# A nanobody interface with ribonuclease VapC

The target is the bacterial ribonuclease VapC.

Target sequence: MTPERVVLDTNIVIDLLKKVPAVVERFLALMEAQTRFLICPLVVAEVYAGAFKREYKDIEALFDLCQRIDMDSDTGRIAGLYANQYGKAYQGISLEDYVLAATARTQRCPLWTHNRKHYPMDDIALLLA

Starting nanobody, numbered sequentially along the chain: QVQLVETGGGLVQPGGSLRLSCTASGFTFSDFLMRWVRQAPGKGLEWLSGILGNDLLKTYADSVKGRFTISRDNAKNTLYLQMNSLQPDDTAVYFCAARGVPRGNSDSPGPRLFYWGQGTQVTVSS

Co-folded model of the target and the binder:
Amino acid sequence: MTPERVVLDTNIVIDLLKKVPAVVERFLALMEAQTRFLICPLVVAEVYAGAFKREYKDIEALFDLCQRIDMDSDTGRIAGLYANQYGKAYQGISLEDYVLAATARTQRCPLWTHNRKHYPMDDIALLLA
Amino acid sequence: QVQLVETGGGLVQPGGSLRLSCTASGFTFSDFLMRWVRQAPGKGLEWLSGILGNDLLKTYADSVKGRFTISRDNAKNTLYLQMNSLQPDDTAVYFCAARGVPRGNSDSPGPRLFYWGQGTQVTVSS
């Protein structure tokens, strides 16, 4: 089943920028099936934190293919509650992971990620390669 | 009025090369996923290659990978297919196609924006 909307994790965006063939093929197939990809501010920040200036043109071109969404305080609250709920049982999950999970929940759509084990919550769906 | 016009087809010997062009008008060329597709005599459609963005994202079918190169020039509203090492199995009518895709925050009509060219014949024969 092809989702109507998908939130992108940073690792997927990085693979697209590096032109990883399997990820590019999946991205284009989903776009042709009319999937809309969502980019939250955290992912924008993480991509630029690792970028050289010569890469900015390609980064912006990729982001322009996506819908840039905002993060509100409700999303932040949900991320904090996830961190409180799962933090003892799952020591390797970062606040950034919880923010992405909360974004997928508030957007009511799957999260596309390579890091399945960082998303133990059962109230979001994951898009897997 | 939307038009996609393929040119550059013809007769070529095995091992030869051709460059196909597809000139677009009547829509915002840079916003579309562009594809090359072919149909051999008596056979179904075969999707060969796709390109989104200027040089951003490209894909190829396994049957043409390494031999065919897709490119586009958004300033000229033109899509290209460079075909090398042509073999008799490459004989077909070649079409360009344009599909609207959801991008940015724009309110795109989605799959209803799908345009085809009339095709150009490529014949690989001794």

All structures and effects of substitutions here come from computational prediction, not measurement.

## CDR2 and the target helices

The first variant is T59→R in the binder's CDR2, where threonine rests against target L28. Predicted affinity falls, and the starting design remains the parent sequence. The variant cannot be placed reliably on the target, but a long, charged arginine is plausibly a poor partner for a leucine.

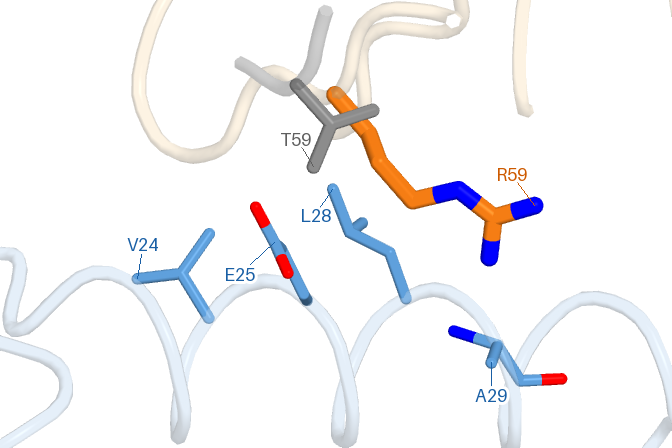
T59→R near target V24, E25 and L28, with the old side chain in gray, the new one in orange and target residues in blue. The close-ups each come from a single predicted structure, whose polar contacts are dashed; the text follows the consensus of the predictions, so the two can differ.

L52→I/L57→H changes two CDR2 leucines. L52 contacts target L28, M31 and L65, while L57 lies against target V24, F27 and L28. This variant is expected to be a much weaker binder, and its binding geometry is uncertain. Both a reshaped side chain at 52 and a polar ring at 57 could disturb these hydrophobic contacts, and their effects cannot be separated.

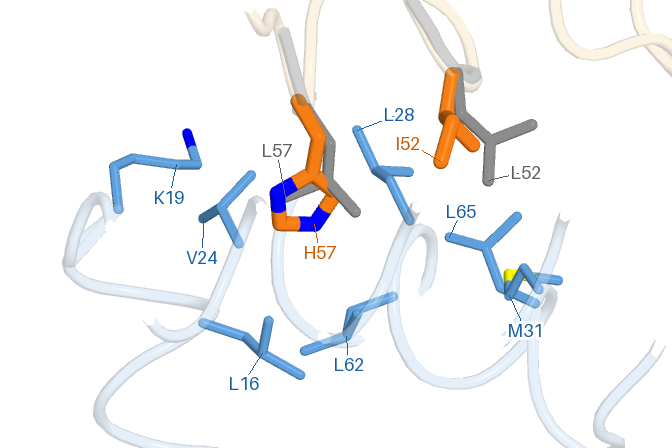
L52→I/L57→H, overlaid on the parent's pose, near target V24, L28, M31 and L65.

L57→V alters only the leucine that meets target V24, F27 and L28. The substitution is predicted to be very harmful, and no dependable complex emerges. Valine is nonpolar too, but is shorter and branches closer to the backbone, so this site probably demands reach and shape as well as hydrophobicity.

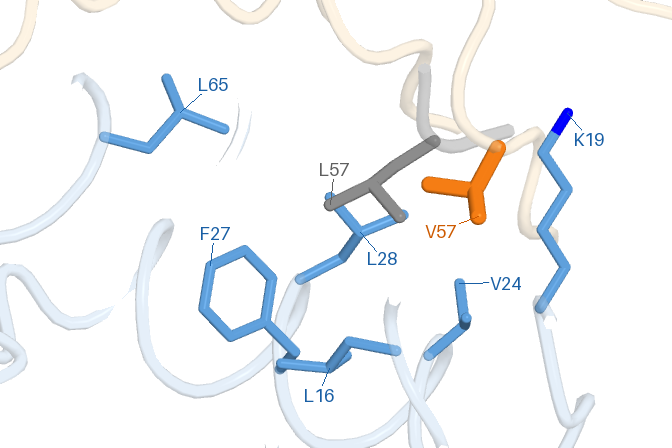
L57→V among target L16, V24, F27 and L28.

## CDR3 and the end of CDR2

G104→Y/N105→Q lies in CDR3. The backbone of G104 hydrogen-bonds to target R36 and to the backbones of target D64 and C66, while N105 only grazes target R36, Q67 and R68. Predicted affinity falls sharply, with no trustworthy arrangement to inspect. Glycine may allow a close backbone approach that tyrosine obstructs, although either substitution could be responsible.

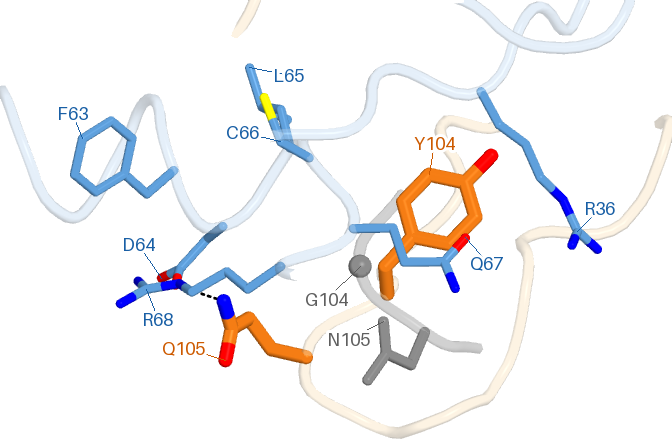
G104→Y/N105→Q beside target R36, D64, C66 and Q67.

T59→M/P111→H replaces the threonine on target L28 and a CDR3 proline that brushes target Q34. The pair is far inferior by the score, and the nanobody's placement is unresolved. Both variants with a longer residue at 59 fare badly, which might reflect limited room, but here the histidine could equally be the cause.

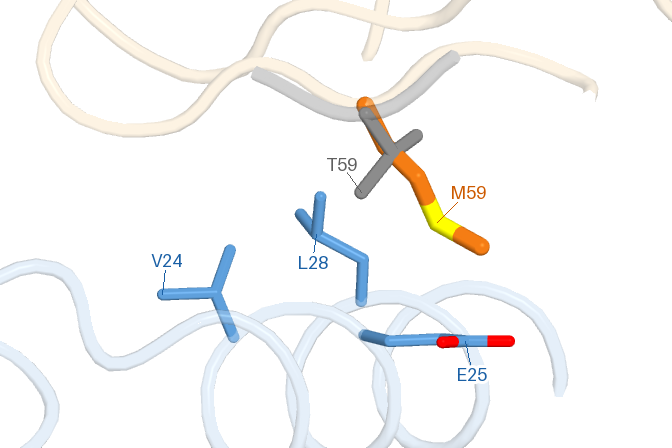
T59→M near target V24, E25 and L28.

K58→T changes a CDR2 lysine that has only marginal contact with target V24 and L28. Predicted affinity rises, and this variant becomes the parent sequence. Threonine touches the same residues just as lightly, so the contacts do not explain the gain. An effect on local backbone shape is one possibility.

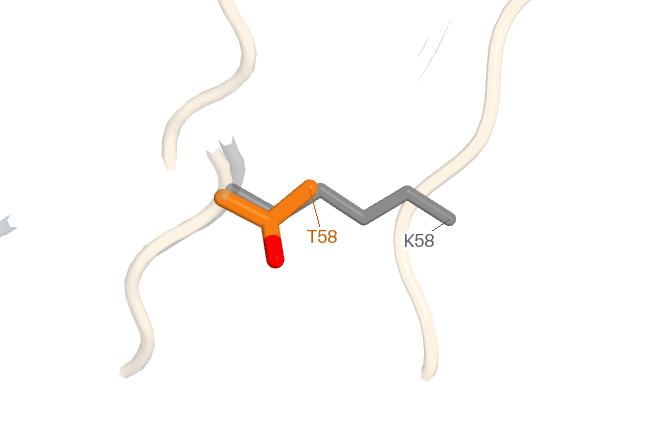
K58→T, with no target residue near enough to be drawn.

R112→G removes a CDR3 side chain that has no consistent contact with the target. The substitution is predicted to be harmless but of no clear benefit, so the parent sequence keeps arginine. The glycine just reaches target Q34, apparently too faintly to matter in this complex.

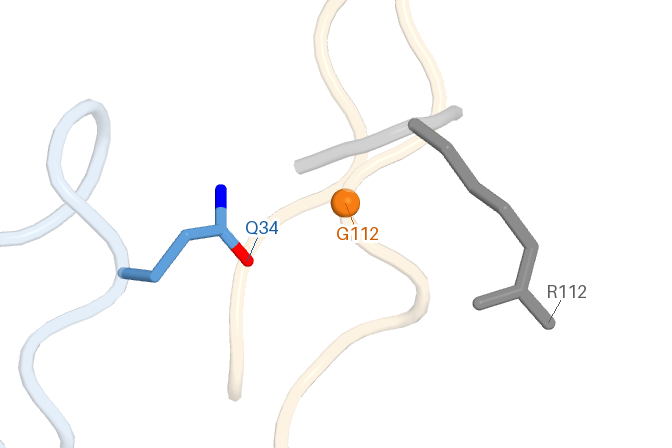
R112→G near target Q34, with the parent binder overlaid on the new pose.

In D107→P, the CDR3 residue being replaced is an aspartate that skims target R36. The variant is expected to be a stronger binder and is carried forward. Proline makes equally little contact, but the backbone of binder R103 gains a hydrogen bond to target R36. Because proline restricts backbone rotation, it may help by holding nearby loop residues in a useful position.

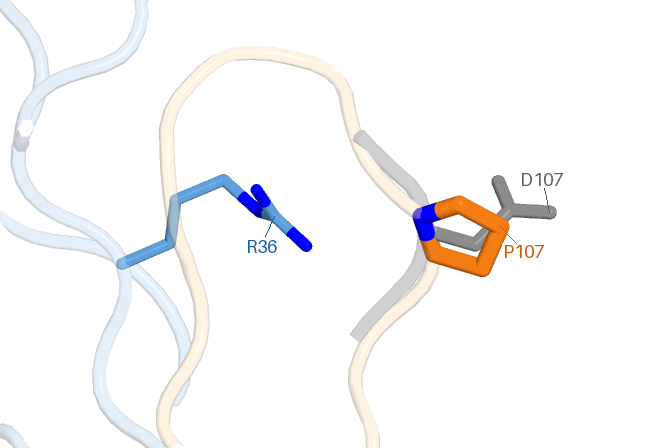
D107→P beside target R36.

## Around target M31, Q34 and R36

L52→A/P111→A puts alanine in both loops. In the parent, L52 sits against target L28, M31 and L65, and P111 lightly touches target Q34. Together the substitutions are predicted to be helpful, and both enter the parent sequence.

A52 retains target M31 and L65, and A111 settles against target Q34. Binder L33 in CDR1 now meets target M31, while binder N54 contacts target L65 and hydrogen-bonds to the backbone of target A61. In exchange, binder L57 leaves target L28, and binder R103 and G104 lose backbone hydrogen bonds to target R36 and L65, respectively. Smaller residues may let their neighbors approach more closely, though neither alanine can be credited alone.

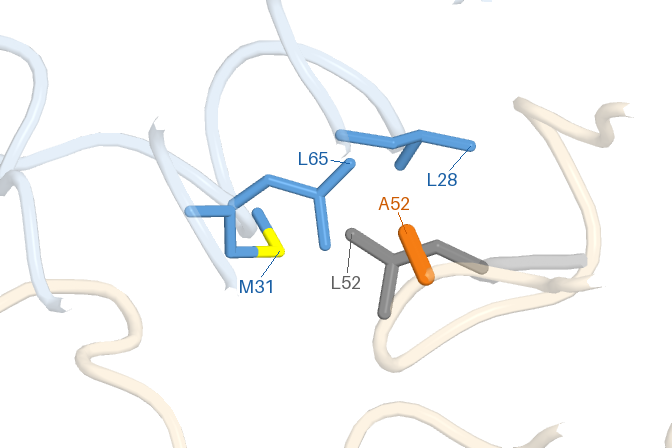
L52→A facing target L28, M31 and L65.

N105→Q now appears by itself, at the asparagine that grazes target R36, Q67 and R68. Predicted affinity drops steeply, and asparagine stays. Q105 has no persistent target contact, and the nanobody shifts. Binder L33 loses target M31, binder L57 loses target L16, and binder G100 loses its hydrogen bond to target Q34. New contacts of binder L57 with target L65 and binder V101 with target Q34 evidently do not compensate.

Asparagine may therefore support the loop's shape. This result also cautions against blaming tyrosine alone for the outcome of G104→Y/N105→Q.

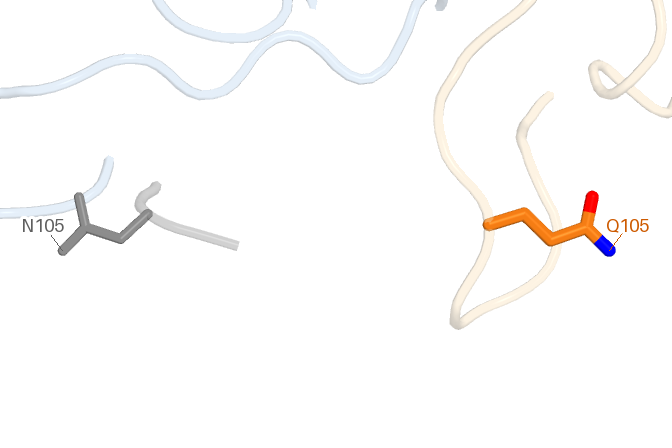
N105→Q, with the parent binder overlaid on the new pose and no target residue close enough to show.

R112→G returns in a parent that now carries A52, P107 and A111, where the arginine still lacks a stable target partner. This time the variant is superior by the score and becomes the parent sequence. The G112 backbone hydrogen-bonds to target Q34, while binder S108 and A111 give up their interactions with that residue. Binder L57 also gains contact with target L65, and binder N105 with target Q67. The intervening substitutions probably position the loop to use glycine's flexibility, so a neutral result need not hold in another background.

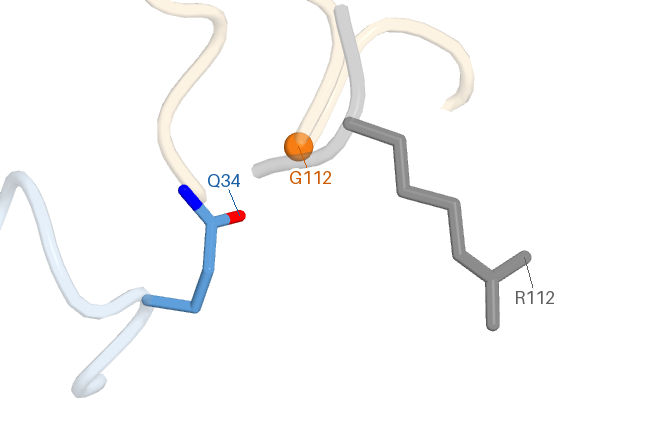
R112→G and target Q34, with the parent binder superimposed on the variant's pose.

A52→I/P102→D replaces the alanine on target M31 and L65 and a CDR3 proline lying against target Q34 and R36. The variant is expected to be a weaker binder and is not kept. I52 adds contact with target L28, and D102 forms a salt bridge with target R36 while leaving Q34. Other contacts appear too, but binder N54 loses target A61 and L65, and binder L33 loses target E32. Bulk at 52 or the loss of proline's rigidity may cost more than the salt bridge returns.

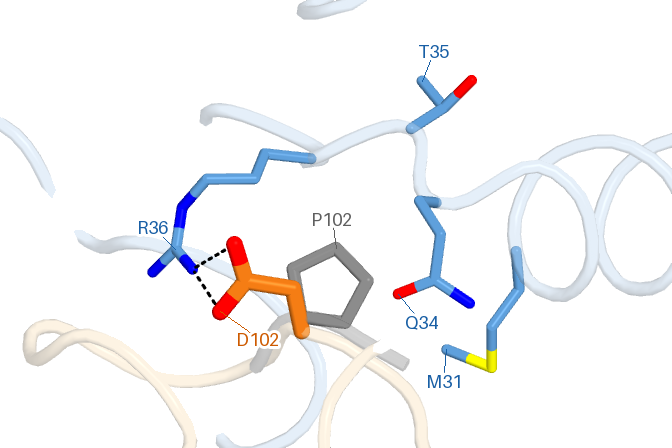
P102→D near target M31, Q34, T35 and R36.

## The CDR2 tip and the base of CDR3

L56→K/P107→Y again involves both loops. L56 nestles among target K19, D58, A61 and L62, with a backbone hydrogen bond to K19, whereas P107 hardly reaches target R36. The combination is predicted to be very harmful. K56 keeps the hydrogen bond and forms a salt bridge with target D58, but the leucine's packing is gone. Binder A52 also loses target M31 and L65, and binder L57 loses target L65. A charge pair seems a poor trade for this nonpolar contact, although removing P107 may contribute.

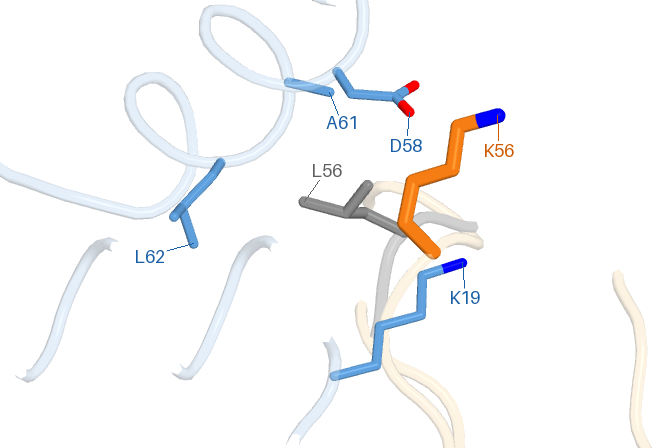
L56→K among target K19, D58, A61 and L62.

G53→W places tryptophan where a CDR2 glycine only brushes target L65. By the score, the variant is far inferior. The tryptophan does lie against target D64 and L65, but binder A52 loses target M31 and binder L56 loses its hydrogen bond to target K19. The large ring probably makes its contacts by displacing the rest of the loop.

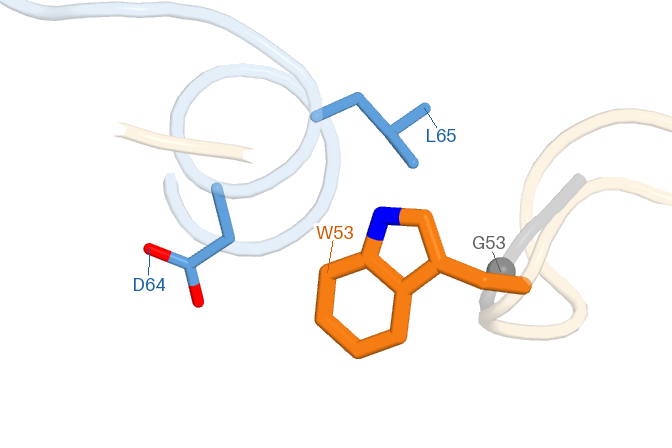
G53→W beside target D64 and L65.

L57→T changes a leucine that now contacts target L16, K19, V24, F27 and L65. Predicted affinity falls a long way, and no reliable binding mode is found. Threonine is short like valine and also polar. Along with the valine and histidine-containing variants, this suggests that the site needs leucine's combination of length, shape and hydrophobicity.

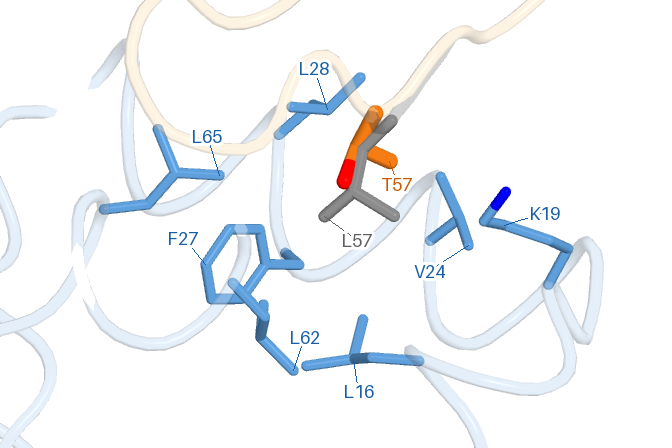
L57→T, overlaid on the parent's pose, near target L16, K19, V24, F27 and L65.

R99→K exchanges basic residues at the base of CDR3, where arginine lies along target E32 and forms a salt bridge with it. Predicted affinity is essentially unchanged, and the parent sequence keeps R99. Lysine still rests against target E32, with a hydrogen bond to its backbone in place of the salt bridge. One polar interaction appears to stand in for the other.

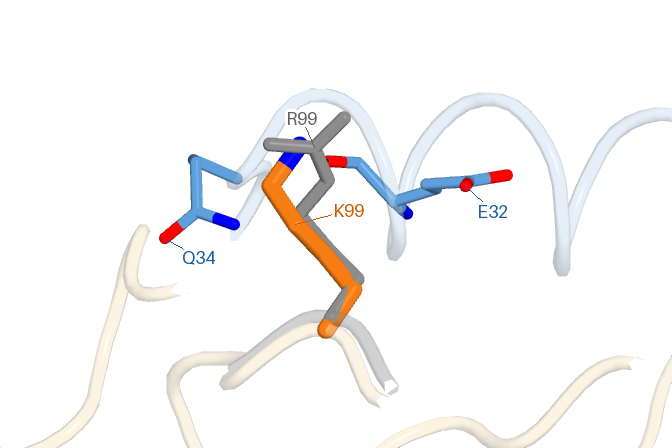
R99→K near target E32 and Q34.

## The interface as a whole

The best design carries L52→A/K58→T/D107→P/P111→A/R112→G. It is expected to be a much stronger binder than the starting nanobody, and its interface is predicted with confidence.

Final sequence: QVQLVETGGGLVQPGGSLRLSCTASGFTFSDFLMRWVRQAPGKGLEWLSGIAGNDLLTTYADSVKGRFTISRDNAKNTLYLQMNSLQPDDTAVYFCAARGVPRGNSPSPGAGLFYWGQGTQVTVSS

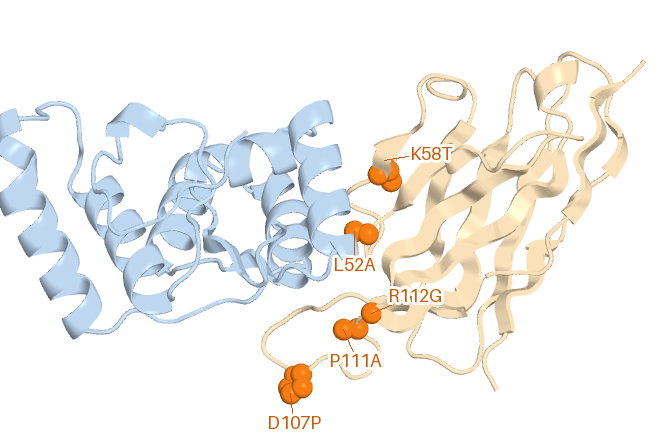
The final complex, with the target in pale blue, the binder in pale orange and side chains that differ from the start as orange spheres.

Against the target's helices, the predictions favor well-fitted nonpolar side chains. Binder L57 reaches target L16, V24, F27 and L65, and binder L56 covers target A61 and L62. Compact neighbors are preferred at binder A52, G53 and T59, probably leaving room for binder L33 and N54 to reach the surface. Target E32 pairs with binder R35 and R99, and lysine is tolerated at 99.

Along target Q34, R36 and C66, the predictions favor a CDR3 that offers backbone hydrogen bonds, through G100, G104, S106 and G112. Proline at 107 and asparagine at 105 appear to support that arrangement. Threonine is preferred to lysine at binder position 58, despite making little contact.

The changes predicted to be worth avoiding are a shorter or polar residue at binder position 57, a large ring at 53, arginine at 59 and glutamine at 105. New salt bridges from binder positions 56 and 102, each tested only alongside another substitution, also deserve caution when they come at the expense of existing packing.